# Mutating a minibinder against TtuA

The target is the HTH-type transcriptional regulator TtuA.

Target sequence: MTHLLNEMSGLIAFVRTVEVGSFSAAARDLKTSPSAISKSVGRLEKLVGSRLFLRSTRALTLTPDGQMLFERIGPLLRELDASDDGLSSSSGLL

Starting binder: SPIIEILKKLAPKLLKFIEEVKKMAEESPDDPTPDRIFRRVLMIVKKAYLKVRKEIKEVEEAQN

All structures and changes in binding described here come from computation, not measurement.

## Design 1: E20→R and I44→Y

What happens when the binder reverses a charge on helix 1 and gains an aromatic ring on helix 2?

Prediction: The modelled interaction gets far weaker, so the starting binder remains the template, the best design so far and the basis for the next. In it, E20 rests against target L76, and I44 against target E7, M8 and L47. The variant cannot be placed reliably. Tyrosine may be too bulky, though the charge reversal could also be responsible.

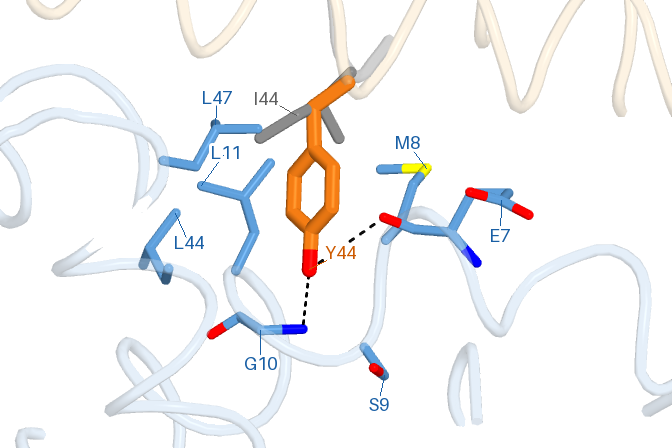
I44→Y beside target E7, M8, L11 and L47, with the old side chain gray, the new one orange and target residues blue. Here and below, any dashes link polar atoms that lie close in one sampled model; the text follows the consensus of the predictions, so the two can differ.

## Design 2: K13→R and M24→R

How does helix 1 fare with two new arginines?

Prediction: Predicted affinity is much lower. In the template, K13 lies against target L80 and hydrogen-bonds to target S83, while M24 meets target R72. No dependable structure emerges for the variant, but repulsion between binder R24 and target R72 is plausible.

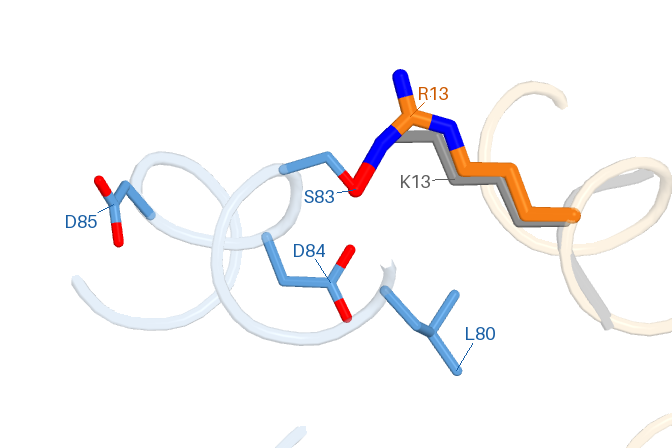
K13→R near target L80, S83, D84 and D85.

## Design 3: K16→Y and K47→Q

What follows from replacing a lysine on each helix with an uncharged residue?

Prediction: Predicted affinity is about the same, and the template stays. Binder position 16 trades a salt bridge to target E79 for packing against target L76, while Q47 keeps lysine's contact with target E7. Binder R36 adds a hydrogen bond to the backbone of target G49. Neither lysine's charge seems essential.

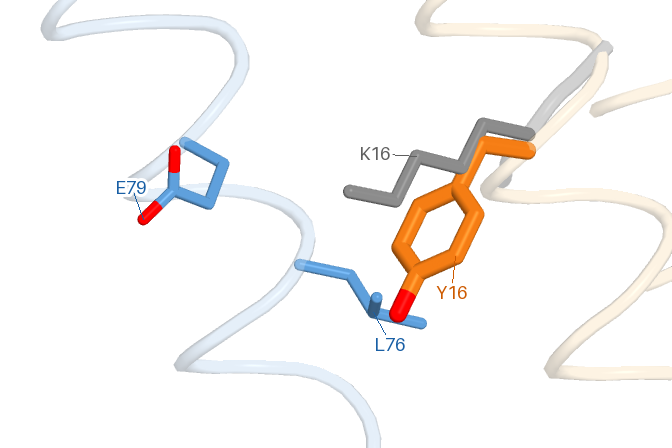
K16→Y with target L76 and E79.

## Design 4: F38→M and R40→I

What if helix 2 exchanges a ring and a charge for aliphatic side chains?

Prediction: The pair is predicted to impair binding severely. Template F38 sits against target M68, R72 and I73, while R40 lies along target L47 and V48 and hydrogen-bonds to the L47 backbone. Methionine lacks the ring's broad face and isoleucine cannot make that bond, but without a trustworthy model of the variant the cause stays open.

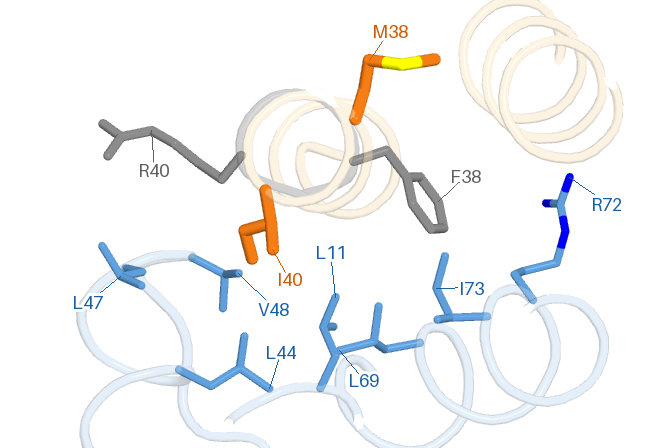
F38→M and R40→I, overlaid on the template's pose, near target L47, V48, R72 and I73.

## Design 5: P12→A and K16→H

How do alanine and histidine in the middle of helix 1 affect binding?

Prediction: Predicted affinity is higher, and this design becomes the template. Binder position 12 has no lasting target contact before or after, and H16 only grazes target L76 and E79, giving up the salt bridge.

Elsewhere, binder K13 hydrogen-bonds to the backbone of target A82, and binder L14 and V52 reach target L5 and L4, respectively. Binder I3 leaves target M1, and binder L10 leaves target L87. Proline lacks the backbone hydrogen that helices use for bonding, so alanine may let helix 1 settle differently, although its effect cannot be separated from histidine's.

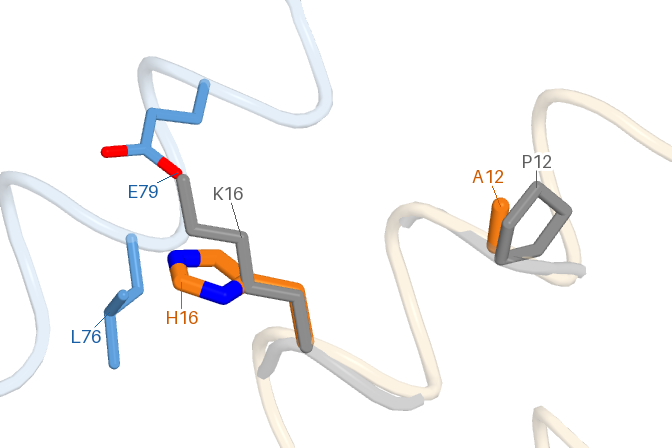
P12→A and K16→H, shown with target L76 and E79.

## Design 6: K13→G and A48→L

What results from removing a side chain on helix 1 and enlarging one on helix 2?

Prediction: The modelled interaction becomes much weaker. Template K13 touches target L80 and the A82 backbone, and the small A48 fits against target M8. The variant's placement is uncertain. Glycine could loosen the helix while forfeiting lysine's contacts, and leucine could crowd target M8.

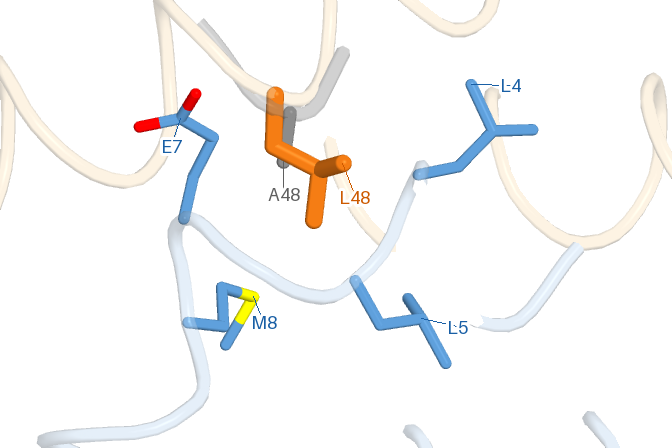
A48→L facing target L4, L5, E7 and M8.

## Design 7: L10→E and F38→L

What do an acid on helix 1 and a smaller hydrophobic residue on helix 2 do?

Prediction: Together they are predicted to diminish binding. Binder F38 packs against target M68, R72 and I73, whereas L38 merely brushes the last two. Binder position 10 swaps a faint contact with target L80 for one with target L4. Despite some new contacts, binder E27 loses its salt bridge to target R72, and binder I44 loses target M8 and L11. Thinner packing is a likely contributor.

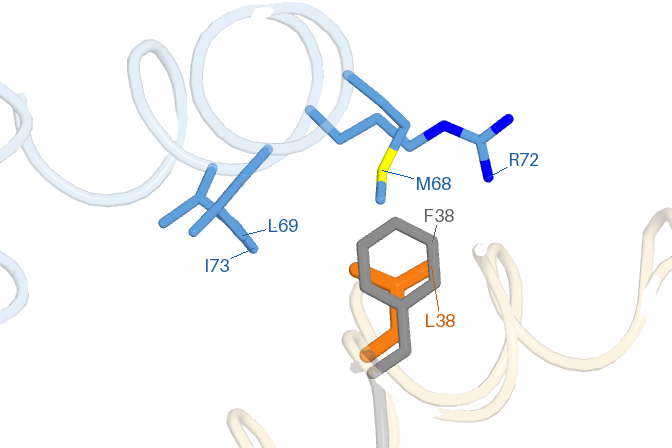
F38→L among target M68, L69, R72 and I73.

## Design 8: P34→T and I44→L

How does helix 2 respond to losing an early proline and reshaping a hydrophobic side chain?

Prediction: The modelled interaction gets stronger, and both mutations join the template. T34 keeps proline's contact with target M68. L44 touches target L47, whereas I44 also reaches target M8 and L11, so these local contacts do not explain the gain. However, binder R36 now meets target G49, and binder R40 hydrogen-bonds to the target L47 backbone, suggesting that helix 2 seats more favorably.

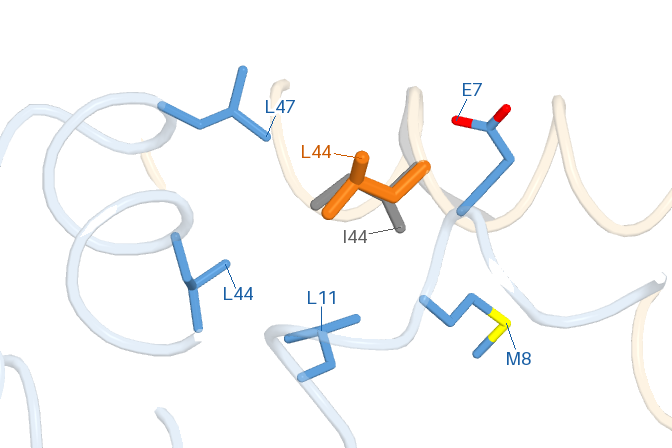
I44→L near target E7, M8, L11, L44 and L47.

## Design 9: M24→L and A48→S

Does it matter if helix 1 gains a branched side chain and helix 2 a hydroxyl?

Prediction: Modelled binding is essentially unchanged, and neither mutation is kept. L24 still meets target R72 and S48 still meets target M8, although binder L14 loses that methionine. Both replacements are close to the originals in size, which may explain the tolerance.

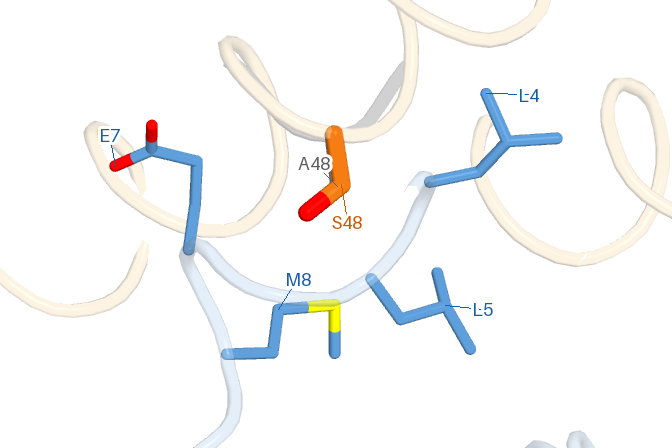
A48→S beside target L4, L5, E7 and M8.

## Design 10: I37→N and R40→Q

What is the effect of two amides a turn apart on helix 2?

Prediction: Predicted affinity is far lower. Template I37 nestles against target V48, D65 and M68, with R40 covering target L47 and V48. The variant yields no reliable complex, but polar amides probably suit this largely hydrophobic patch poorly, since burying them costs hydrogen bonds to water.

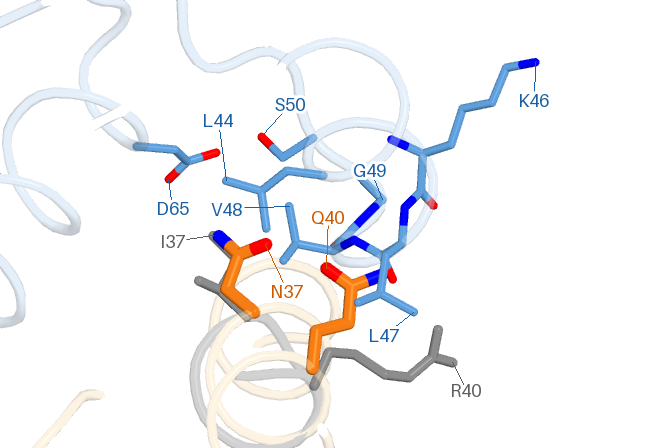
I37→N and R40→Q, overlaid on the template's pose, near target L47, V48, S50 and D65.

## Design 11: K13→S and R40→L

What if a long, basic side chain on each helix becomes shorter and neutral?

Prediction: This is predicted to diminish binding sharply. S13 hardly reaches target L80 and lacks lysine's hydrogen bond to the target E79 backbone. L40 still covers target L47 and V48 but loses arginine's backbone bond. The bridge from binder E27 to target R72 also disappears, as does packing between binder T34 and target M68, so the cost may be spread across both helices.

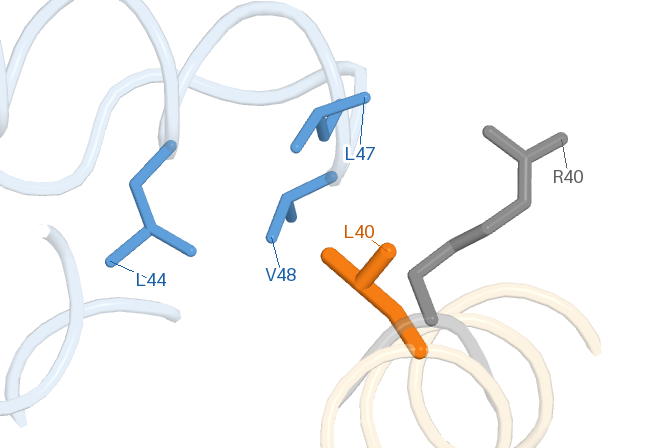
R40→L with target L44, L47 and V48.

## Design 12: R40→P and K47→E

How does helix 2 take a proline and a charge reversal?

Prediction: The modelled interaction gets weaker. P40 stays against target L47 and V48 without the hydrogen bond, and E47 stays against target E7, pairing like charges. Binder R36 gains a salt bridge to target D65, but binder T34 and I37 lose target M68 and V48, respectively. Helix distortion and repulsion are both plausible causes.

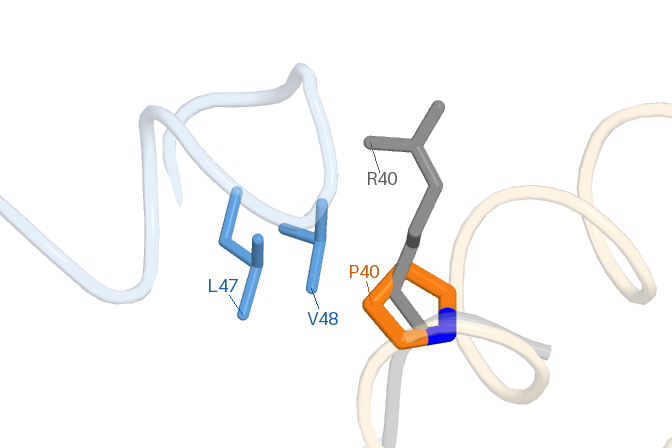
R40→P against target L47 and V48.

## Design 13: M24→L and R40→V

What comes of placing a branched hydrophobic residue on each helix?

Prediction: Predicted affinity holds about level, and the template is retained. L24 keeps contact with target R72, though binder E27 loses its bridge there. V40 covers target L47 and V48, while binder R36 leaves target G49 and takes over the hydrogen bond to the L47 backbone. This handover may explain why R40 is dispensable here.

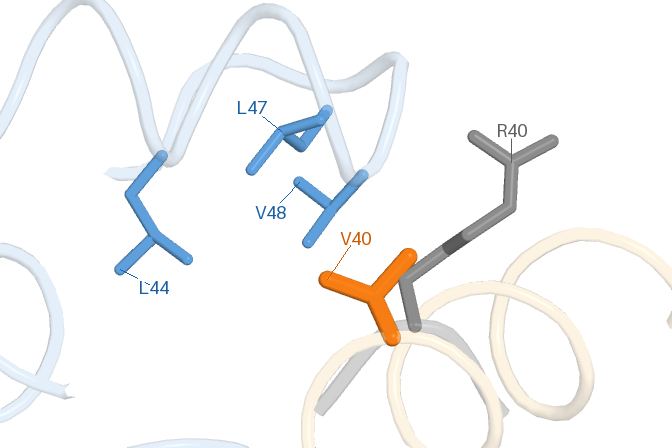
R40→V beside target L44, L47 and V48.

## Design 14: E27→R and V52→E

What happens with a reversed charge late in helix 1 and a new acid on helix 2?

Prediction: These mutations are predicted to impair binding greatly. E27's salt bridge to target R72 is gone, and R27 finds no lasting partner. V52 packs against target L4, which E52 only skims, and binder E55 loses that leucine too. Both mismatches may contribute: like charges at one site, and a charge facing a hydrophobic residue at the other.

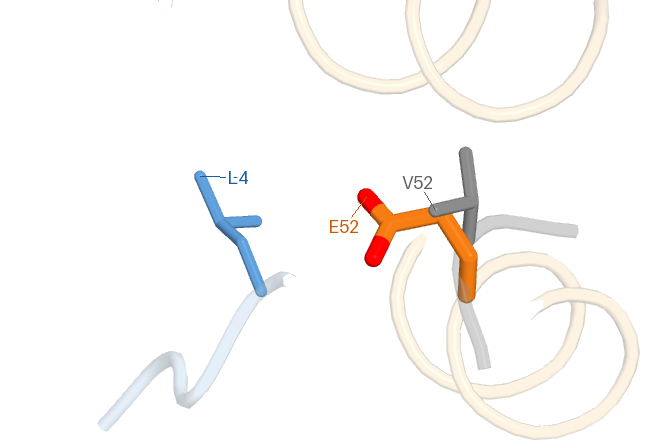
V52→E next to target L4.

## Design 15: M24→Y and I37→F

How does an added aromatic ring on each helix change binding?

Prediction: Predicted affinity drops steeply. Template M24 lies against target R72, and I37 against target V48, D65 and M68. The rings may overfill these sites, but the variant's structure is too uncertain to tell.

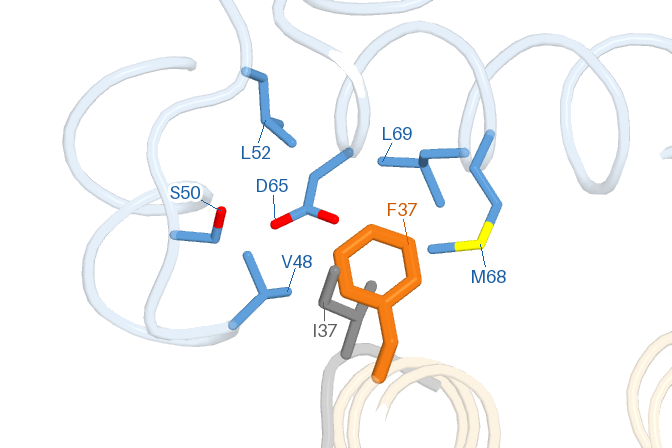
I37→F near target V48, D65, M68 and L69.

## Design 16: I37→F and E55→D

What if F37 instead accompanies a shorter acid farther along helix 2?

Prediction: The modelled interaction is again far weaker. F37 keeps isoleucine's partners and adds target L52 and L69, while D55 lacks glutamate's contact with target L4. Binder L7 and L14 lose target M1 and M8, respectively. The ring may wedge the binder out of position, though neither design isolates it. Extra local contacts need not mean higher predicted affinity.

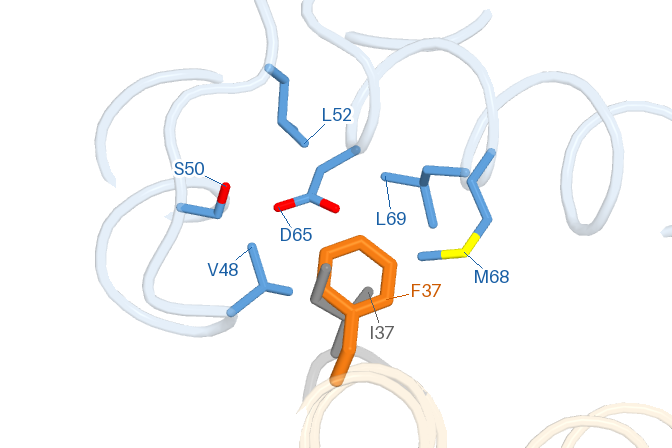
I37→F among target V48, L52, D65, M68 and L69.

## Design 17: F17→I and A48→S

What follows when helix 1 trades its ring for isoleucine and helix 2 takes a serine?

Prediction: Predicted affinity is roughly unchanged, so the template stands. F17 touches target M8, I73, L76 and L77, whereas I17 settles on target L76 and L80. S48 again meets target M8. This hydrophobic stretch apparently accepts more than one side-chain shape.

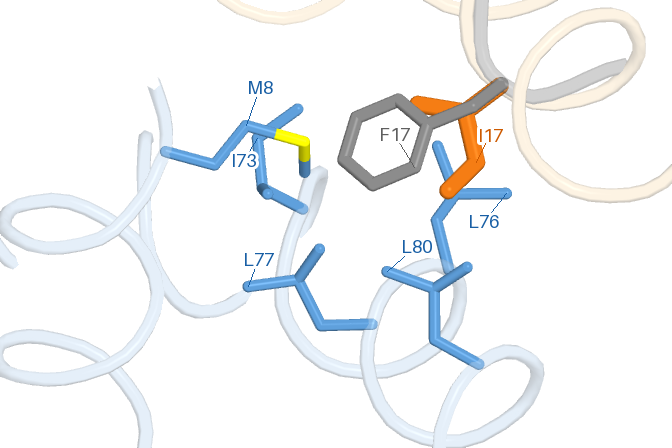
F17→I with target M8, I73, L76, L77 and L80.

## The resulting binder

Design 8 is the best overall, with higher predicted affinity than the starting binder. It carries P12→A, K16→H, P34→T and I44→L.

Final sequence: SPIIEILKKLAAKLLHFIEEVKKMAEESPDDPTTDRIFRRVLMLVKKAYLKVRKEIKEVEEAQN

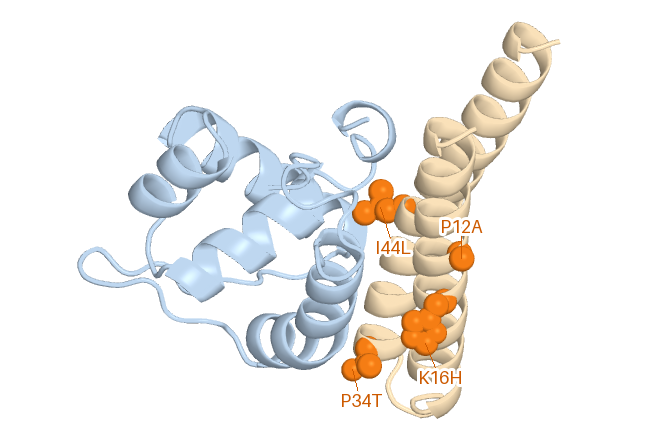
The final complex, with the target pale blue, the binder pale orange and the side chains changed from the start as orange spheres.

## What TtuA wants from a binder

The predictions favor two helices covering a largely hydrophobic surface. On helix 1, binder L10, L14 and F17 together cover target L5, M8, I73, L76, L77 and L80. On helix 2, binder I37 and F38 cover target V48, M68 and I73, while binder V41, L44, A48 and V52 meet target L11, L47, M8 and L4, respectively. Salt bridges join binder E27 to target R72 and binder K51 to target E7, and binder K13, R36 and R40 hydrogen-bond to the target backbone.

Because the mutations come in pairs, preferences at single binder positions are inferences. The predictions favor A12 with H16 and T34 with L44, along with lysine at 13, an acid at 27, isoleucine at 37, phenylalanine at 38, a small residue at 48 and a hydrophobic one at 52. They tolerate isoleucine at 17, leucine at 24 and valine at 40, the last perhaps because R36 supplies the missing hydrogen bond.

They argue against shortening K13, shrinking F38, putting a ring or an amide at 37, adding bulk at 44 or 48, placing proline within helix 2, and setting positive charge opposite target R72.